The target was CheW, a chemotaxis protein from Burkholderiales that links chemoreceptors to the kinase CheA in bacteria. The binder was an antibody Fv, a heavy-chain and a light-chain variable domain, with each chain numbered sequentially from its first residue. Every structure and every effect on binding described here was computed from models; none has been tested at the bench.

Target sequence: MSSTDIALRGQTELSTTQSPATRQYLSFRLGAEEYGIDILRVQEIRSYEAPTRVAYAPDFMKGVVNLRGAIVPIIDLRLCMGGQAEYDSSTVVIVLNVRSRVMGVVVDSVSDVLELDPASIKPAPEVSSSMDTRFITGISRVGERMLILMDIQGLMSSEQMGLA

Starting design: VH: DVKLQESGGGSVKLGGSLKLSCVVSGFTFSSYTMSWVRQTPEKRLELVAVIRADGGSTYYPDNVKGRFTISRDNAENTLYLQMSSLKSEDTALYYCARNHQRSVVFEYWGQGTSVTVSS VL: DIQLTQSPASLAVSLGQRATISCRASQSLTGSRNLYMHWYQHKPGQPPKLLIKYDIIRESGVPARFSGSGSGTDFTLNIHPVEEEDTATYYCQHHEDWSATFGGGTKLEIK

Computed backbone of the complex, before any changes:
Amino acid sequence: MSSTDIALRGQTELSTTQSPATRQYLSFRLGAEEYGIDILRVQEIRSYEAPTRVAYAPDFMKGVVNLRGAIVPIIDLRLCMGGQAEYDSSTVVIVLNVRSRVMGVVVDSVSDVLELDPASIKPAPEVSSSMDTRFITGISRVGERMLILMDIQGLMSSEQMGLA
Amino acid sequence: DVKLQESGGGSVKLGGSLKLSCVVSGFTFSSYTMSWVRQTPEKRLELVAVIRADGGSTYYPDNVKGRFTISRDNAENTLYLQMSSLKSEDTALYYCARNHQRSVVFEYWGQGTSVTVSS
Amino acid sequence: DIQLTQSPASLAVSLGQRATISCRASQSLTGSRNLYMHWYQHKPGQPPKLLIKYDIIRESGVPARFSGSGSGTDFTLNIHPVEEEDTATYYCQHHEDWSATFGGGTKLEIK
């Protein structure tokens, strides 16, 4: 019996033994790739609206928005990774809560909120990706799609992002 | 293709009992949380009951708790709703629904089975 | 409990125009953001159909002319351009943990 079978005592699905919040991921696209982040880090999801620009900021720092009285910096994650950024009706800002900081990241689109079986997550970093491998925590297949799981807290706290 | 087919509706007297069934196909039933949702004659939608894939975790809103029992037979791909002590406000079209994973979001619905409670 | 108030109760829109359906929550969904808004379409003679989940995410097969948005206590479903096949009643819904609450519905008719 594998370790995953222990959680199936009583002929039940694993979902009843775990908190829904610890296993749910928001999936989003950056270019041709689909990424997942822990939904506990997501405060809200909004369509892109051009933010107020901030002088002398890097190109990936699109500016700030007033979100119900809070000033929230908006970072284009596509530009952080050396990609291209187009803005259209599918473009989304994911508002994150990272170590008591609120910030928005711009992505190409948001696909779903998915619950993943921890046993289905492969830890192998050998899968080719445009994301810096330091911030990849795993890979999971969802149907015909590959979901690249990202440590968004680690990424957004890194010194190269200029936000820490 | 995901398919949900309800049955067992009909007319019943106040205080009576009725058991609804929903036979499913097109997905691994034993892996999904399932729900019953009803539409009243006033066209309002109301959650009636939720059951997790394991069959042991259930939820009922207060207005049906103690009167309704949701259950499932994973071997027969069938969801059930046992209704007892029926009231006039239980008159509705009852839908079987598949939840999006464990969330209370209803991604697939059946055609519904009608229940009329009369005096 | 959070109550959902939809407006208008009914709406008649010319073909090709914009339909805007509002859903107001009785309490703010700010701060600890654990609540999301979902939208359903219920056409006469058909089962309800999930259109939008988690505020803005279109379900597979839903045309891009359907879009969701929300701010604080106010959420909207937009349909642009409206087509004849969009005649239906539209419901908003939130959930918290195990519970779900639906709005009262908005009936859309195409003139």

The starting design sat on a target surface that was part greasy and part acidic. In the third heavy-chain loop, His100 hydrogen-bonded to the target's Asp112 and to the backbone of its Val113. Gln101 lay against target Leu114 and hydrogen-bonded to the backbone of Glu115, while Arg102 rested on Glu115. From the light-chain, Lys53 formed a salt bridge with target Asp112 and Tyr54 covered Val113. Ile56 sat against target Ile45 and Val92, and Ile57 against Val110, Ser111 and Asp112. This was the first incumbent.

## Round 1: heavy-chain 101, light-chain 54

The mutations were heavy-chain p.Gln101Lys and light-chain p.Tyr54Arg. For binding to the target, the pair was predicted to be strongly harmful, and the incumbent stayed. Gln101 had gripped target Leu114 and Glu115, and Tyr54 had covered target Val113; the model could not place the variant reliably, so its new contacts are unknown. One likely factor is that arginine put a charge where an aromatic ring had met greasy Val113.

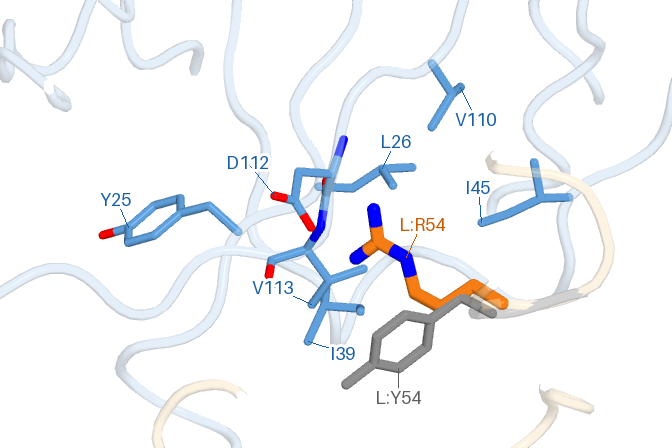
Light-chain p.Tyr54Arg laid onto the earlier design's pose, with the old side chain gray, the new one orange and target residues, including Ile45, Asp112 and Val113, blue. In every panel, a dashed line is a polar contact in that particular model; only those that persist from model to model count as bonds in the text.

## Round 2: light-chain 31 and 57

The mutations were light-chain p.Gly31Asp and p.Ile57Val. For this binder, the pair was predicted to hinder binding badly, so the incumbent was kept. Gly31 had only grazed target Gln43, whereas Ile57 had lain across Val110, Ser111 and Asp112. No dependable pose emerged for the variant. Valine is smaller than isoleucine, so it may have covered that patch less fully, though the new aspartate could equally have been to blame.

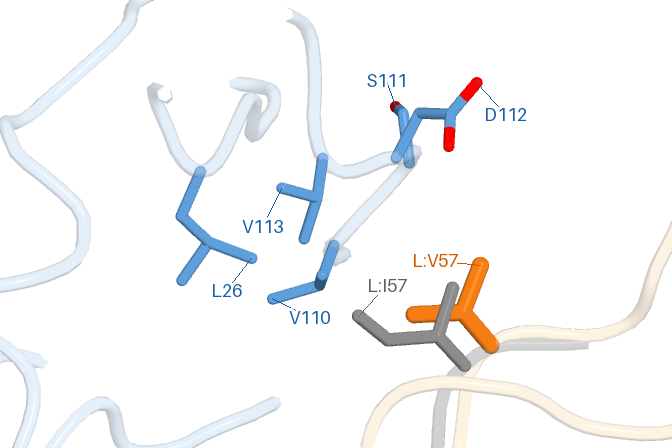
Light-chain p.Ile57Val near target Leu26, Val110, Ser111, Asp112 and Val113.

## Round 3: light-chain 56 and 57

The mutations were light-chain p.Ile56Val and p.Ile57Tyr. The paired change was predicted to hurt binding severely, and the incumbent held. Ile56 had filled space against target Ile45 and Val92, next to Ile57 on Val110, Ser111 and Asp112. The variant's placement was again too uncertain to read contacts from. Tyrosine is larger and more polar than isoleucine, so it may have suited the space poorly; the trimmed residue 56 may also have contributed.

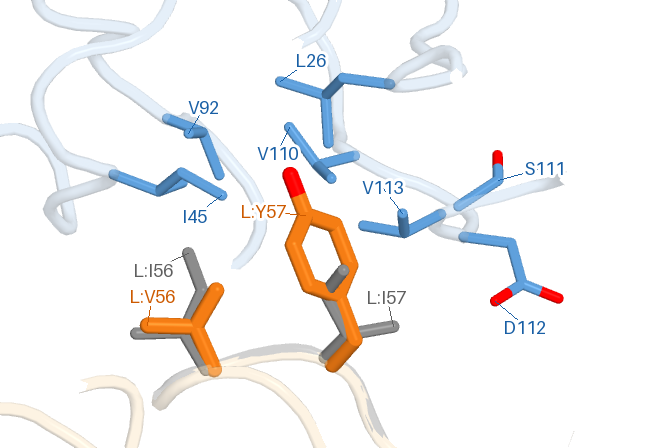
Light-chain p.Ile56Val and p.Ile57Tyr laid onto the earlier design's pose, near target Ile45, Val92, Val110, Ser111 and Asp112.

## Round 4: heavy-chain 100, light-chain 33

The mutations were heavy-chain p.His100Tyr and light-chain p.Arg33Ser. For binding to the target, the pair was predicted to be very harmful, leaving the incumbent in place. His100 had hydrogen-bonded to target Asp112 and to the backbone of Val113, while Arg33 had no lasting contact. The variant could not be positioned with confidence. Tyrosine is bulkier and lacks histidine's ring nitrogens, so it probably could not reproduce both bonds.

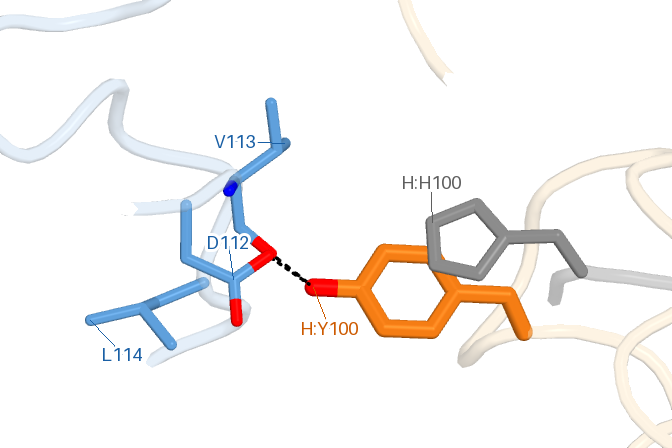
Heavy-chain p.His100Tyr near target Asp112, Val113 and Leu114.

## Round 5: heavy-chain 102, light-chain 32

The mutations were heavy-chain p.Arg102Ser and light-chain p.Ser32Pro. For this binder, the pair was predicted to help binding greatly, and it became the new incumbent. Arg102 had merely rested on target Glu115; Ser102 hydrogen-bonded to that residue through both its side chain and its own backbone. Light-chain residue 32 made no steady contact before or after, and the whole pose moved. A short polar side chain may simply have let the loop come closer to Glu115, but proline's share is unresolved.

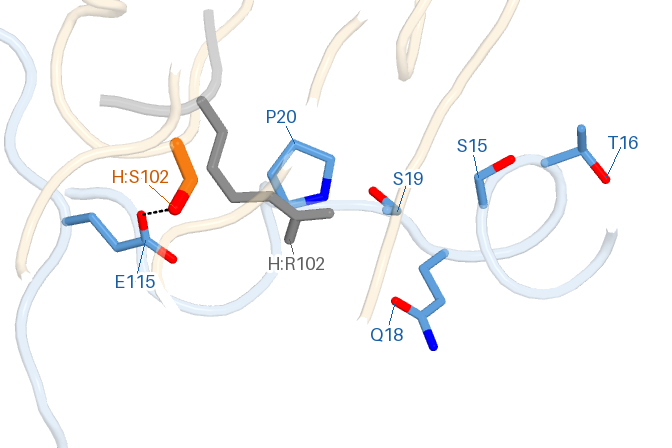
Heavy-chain p.Arg102Ser near target Gln18, Ser19, Pro20 and Glu115.

## Round 6: heavy-chain 59, light-chain 34

The mutations were heavy-chain p.Tyr59Ile and light-chain p.Asn34Met. The paired change was predicted to hurt binding severely, and the incumbent from Round 5 remained. Residue 59 had no steady contact in either version. Asn34 had hydrogen-bonded to the backbone of target Val42; Met34 instead lay against Gln43, in a shifted pose. Methionine's side chain is a poor hydrogen-bonding partner, so the lost bond is a plausible part of the cost.

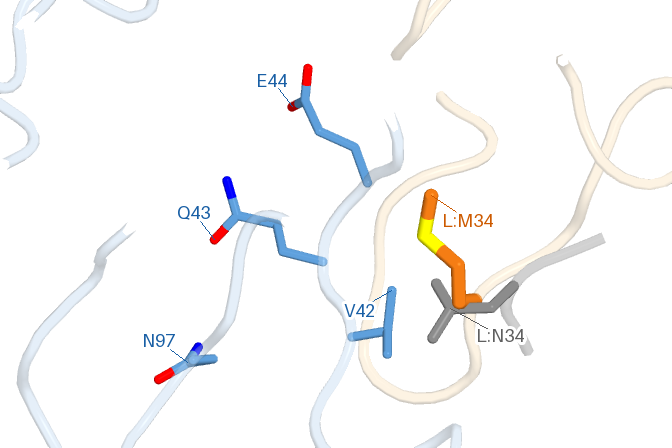
Light-chain p.Asn34Met near target Val42, Gln43, Glu44 and Asn97.

## Round 7: heavy-chain 101, light-chain 54

The mutations were heavy-chain p.Gln101Tyr and light-chain p.Tyr54Arg. For binding to the target, the pair was predicted to be strongly harmful, so the incumbent was unchanged. Gln101 now touched both target Leu114 and Glu115 and hydrogen-bonded to the Glu115 backbone, while Tyr54 still covered Val113. The variant gave no trustworthy pose. Like the lysine of Round 1, tyrosine lacks glutamine's amide, which may matter here, but p.Tyr54Arg was present both times.

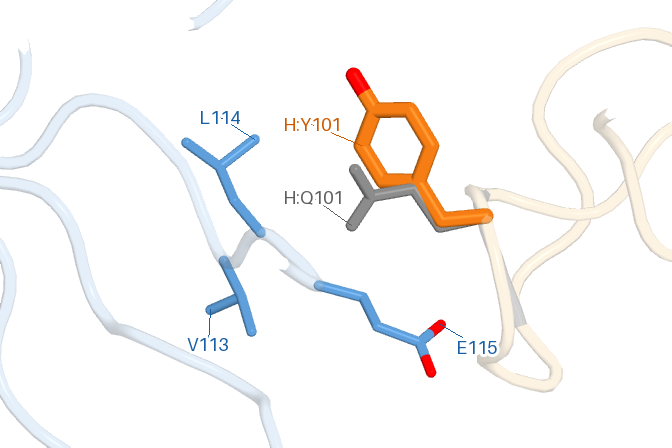
Heavy-chain p.Gln101Tyr laid onto the earlier design's pose, near target Val113, Leu114 and Glu115.

## Round 8: heavy-chain 58 and 100

The mutations were heavy-chain p.Thr58Asn and p.His100Ala. For this binder, the pair was predicted to hinder binding, and the incumbent was retained. Thr58 had only skimmed target Gln11, Thr12 and Leu14, and Asn58 reached nothing steadily. Ala100 lost both of histidine's hydrogen bonds, keeping a faint touch on Asp112. The pose moved, Ser102 let go of Glu115, and heavy-chain Glu107 came near Asp112, a like charge. Alanine's side chain cannot hydrogen-bond, which probably accounts for some of the loss.

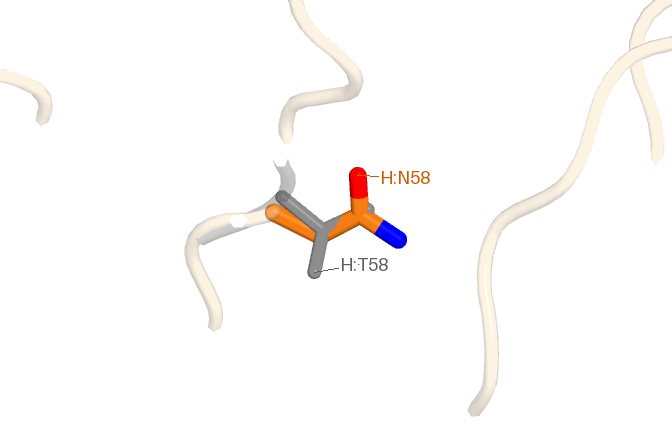
Heavy-chain p.Thr58Asn with the old binder laid onto the new pose; no target residue lies close enough to be drawn.

## Round 9: heavy-chain 102, light-chain 34

The mutations were heavy-chain p.Ser102Lys and light-chain p.Asn34Gly. The paired change was predicted to hurt binding severely, and the incumbent stood. Lys102 lay against target Glu115 but formed neither of serine's hydrogen bonds, and Gln101 lost its packing there too. Gly34 gave up the bond to the Val42 backbone. Opposite charge alone seemingly did not make up for those lost bonds.

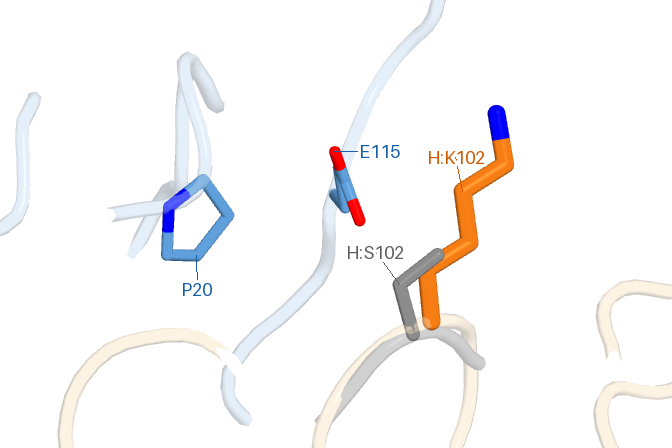
Heavy-chain p.Ser102Lys near target Pro20 and Glu115.

## Round 10: heavy-chain 103, light-chain 30

The mutations were heavy-chain p.Ser103Val and light-chain p.Thr30Arg. For binding to the target, the pair was predicted to be harmful, and the incumbent was kept. Ser103 had hydrogen-bonded to target Gln24, which Val103 scarcely met. Thr30 had rested on Gln43 and Glu44; Arg30 hydrogen-bonded to the Gln43 backbone instead, and the pose shifted. Valine's greasy side chain could not replace the bond to Gln24, a possible reason for the loss.

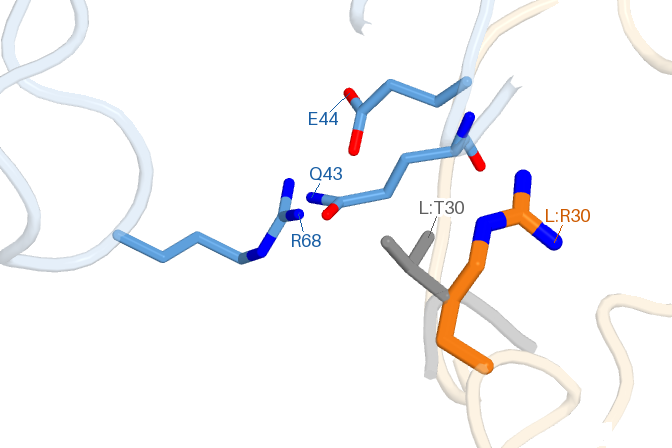
Light-chain p.Thr30Arg near target Gln43, Glu44 and Arg68.

## Round 11: light-chain 30 and 98

The mutations were light-chain p.Thr30Glu and p.Trp98Asn. For this binder, the pair was predicted to help binding, and it became the new incumbent. Neither new side chain held a steady contact: Thr30 had rested on target Gln43 and Glu44, and Trp98 had only brushed Ser15 and Ser19. The gains came from unchanged neighbors as the pose shifted. Asn34 hydrogen-bonded to the Gln43 backbone and Leu35 settled on Ile39 and Val42, although Tyr36 lost its packing on Ile39. The better greasy contact of Leu35 may have helped; the contacts do not show which mutation mattered.

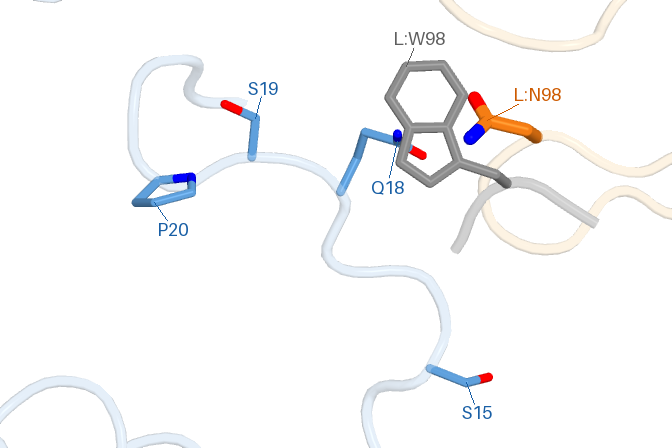
Light-chain p.Trp98Asn near target Ser15, Gln18, Ser19 and Pro20.

## Round 12: light-chain 55 and 96

The mutations were light-chain p.Asp55Phe and p.Glu96Leu. The paired change was predicted to hurt binding severely, so the Round 11 incumbent remained. Asp55 had barely met target Ile45, while Phe55 lay firmly against it; residue 96 touched nothing steadily in either version. Leu35 lost its contact with Glu44. Greasy Phe55 against greasy Ile45 looks reasonable, so the contacts do not explain a drop this large.

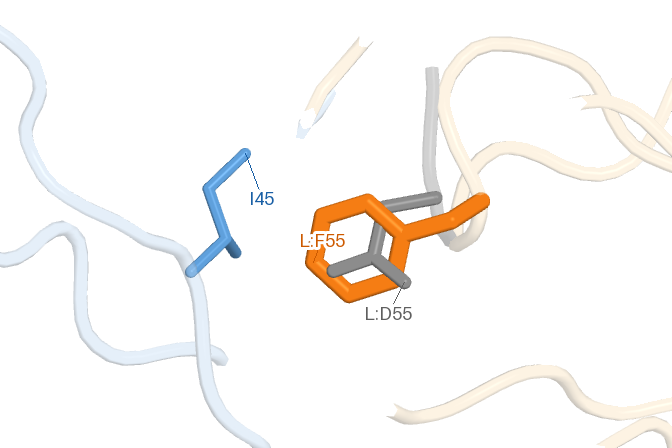
Light-chain p.Asp55Phe near target Ile45.

## Round 13: light-chain 30 and 54

The mutations were light-chain p.Glu30Thr and p.Tyr54Pro. For binding to the target, the pair was predicted to be strongly harmful, and the incumbent stayed. Residue 30 had no steady contact either way. Pro54 touched target Ile45 as well as Val113, but the pose moved, Ser103 lost its bond to Gln24, and Ile57 left Asp112 for Ile45. Losing tyrosine's aromatic ring may have weakened the light-chain's hold.

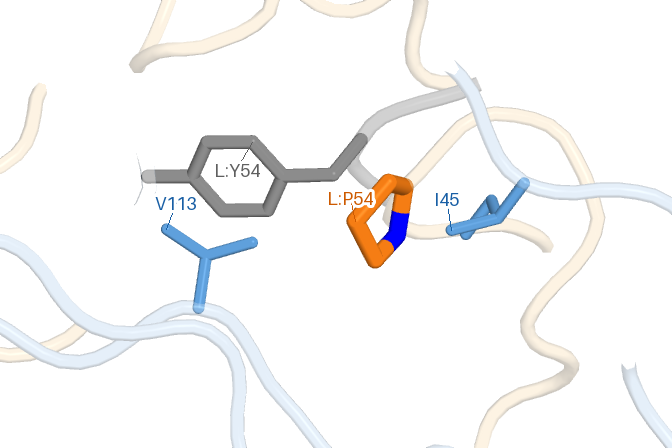
Light-chain p.Tyr54Pro with the old binder laid onto the new pose, near target Ile45 and Val113.

## Round 14: light-chain 36 and 54

The mutations were light-chain p.Tyr36Trp and p.Tyr54Thr. For this binder, the pair was predicted to hinder binding badly, leaving the incumbent in place. Trp36 pressed on target Ile39 and Val42, where Tyr36 had only grazed Gln24 and Ile39. Thr54 still reached Val113. Across the interface, Gln101 lost its packing on Glu115 and Ser103 its bond to Gln24. Threonine is smaller than tyrosine and not aromatic, so it probably covered Val113 less well.

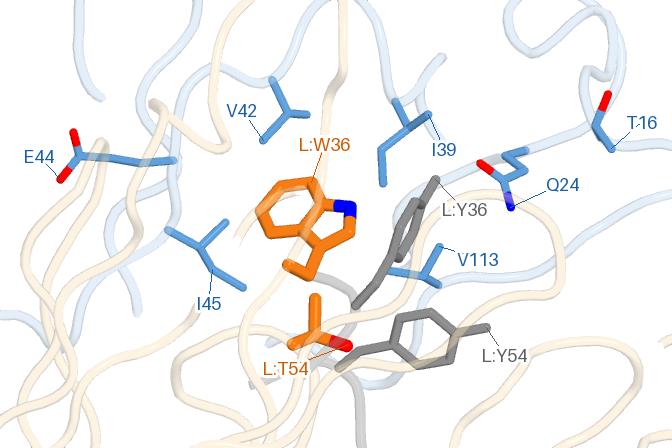
Light-chain p.Tyr36Trp and p.Tyr54Thr near target Gln24, Ile39, Val42, Ile45 and Val113.

## Round 15: heavy-chain 103, light-chain 32

The mutations were heavy-chain p.Ser103Gly and light-chain p.Pro32Val. The paired change was predicted to be neutral for binding, and the incumbent was kept. Gly103 lost the bond to target Gln24, but the backbone of Ser102 made one there instead. Ser102 also gained contact with Val113 while giving up its bond to Glu115, and His100 lost its bond to the Val113 backbone. Pro32 had sat on Leu40; Val32 sat on Ile39. One greasy residue replaced another at 32, and gains and losses elsewhere may have roughly cancelled.

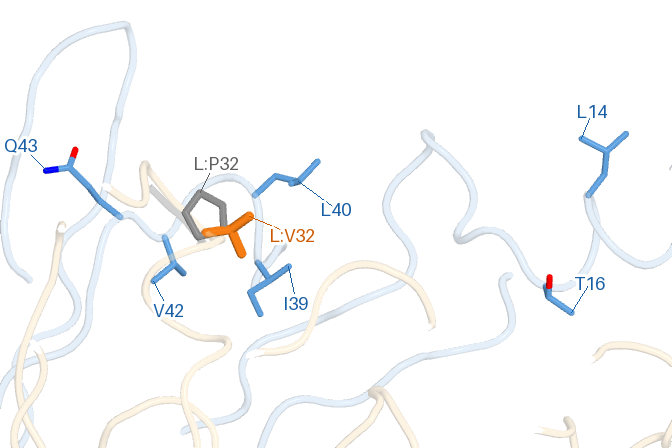
Light-chain p.Pro32Val near target Leu14, Ile39, Leu40, Val42 and Gln43.

## Where the design ended

The best design was the Round 11 incumbent, predicted to bind far better than the start. It carried heavy-chain p.Arg102Ser and light-chain p.Ser32Pro, p.Thr30Glu and p.Trp98Asn.

Final design: VH: DVKLQESGGGSVKLGGSLKLSCVVSGFTFSSYTMSWVRQTPEKRLELVAVIRADGGSTYYPDNVKGRFTISRDNAENTLYLQMSSLKSEDTALYYCARNHQSSVVFEYWGQGTSVTVSS VL: DIQLTQSPASLAVSLGQRATISCRASQSLEGPRNLYMHWYQHKPGQPPKLLIKYDIIRESGVPARFSGSGSGTDFTLNIHPVEEEDTATYYCQHHEDNSATFGGGTKLEIK

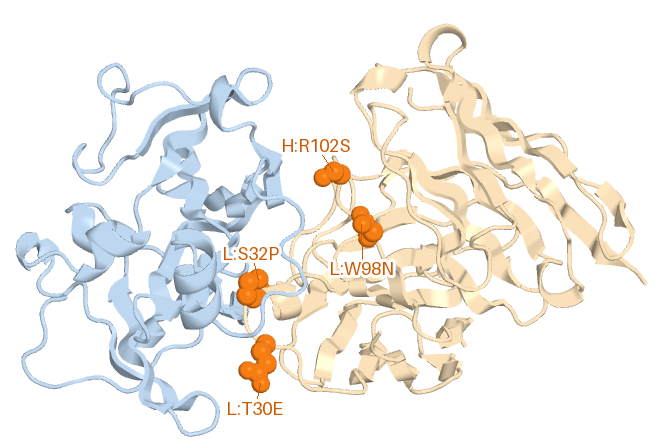
The whole final complex, with the target pale blue, the binder pale orange and the side chains that differ from the start shown as orange spheres.

## What this target wants from a binder

The predictions favored a heavy-chain loop that hydrogen-bonds along target Asp112 to Glu115. They favored histidine at 100 and glutamine at 101, and every replacement tried there was in a losing pair. At 102, small, polar serine looked better than arginine or lysine, despite the acidic Glu115 opposite. Position 103 was more forgiving: glycine was tolerated when Ser102 took over the bond to Gln24, while valine appeared in a losing pair.

On the light-chain, they favored tyrosine at 54 over Val113, isoleucine at 56 and 57 on the greasy patch, and asparagine at 34 for bonding to the target's backbone. Leu35 and Lys53 were never changed; the first covered greasy residues and the second paired with Asp112, so both seem worth keeping. Proline at 32 and glutamate at 30 came with gains, but neither was tested alone.

The things to avoid, on these predictions, are charge in place of Tyr54, resized side chains at 57, and loss of the hydrogen-bonding groups at 34 and 100. Since every round changed two residues together, these lessons are leads, and single mutations would be the way to separate them.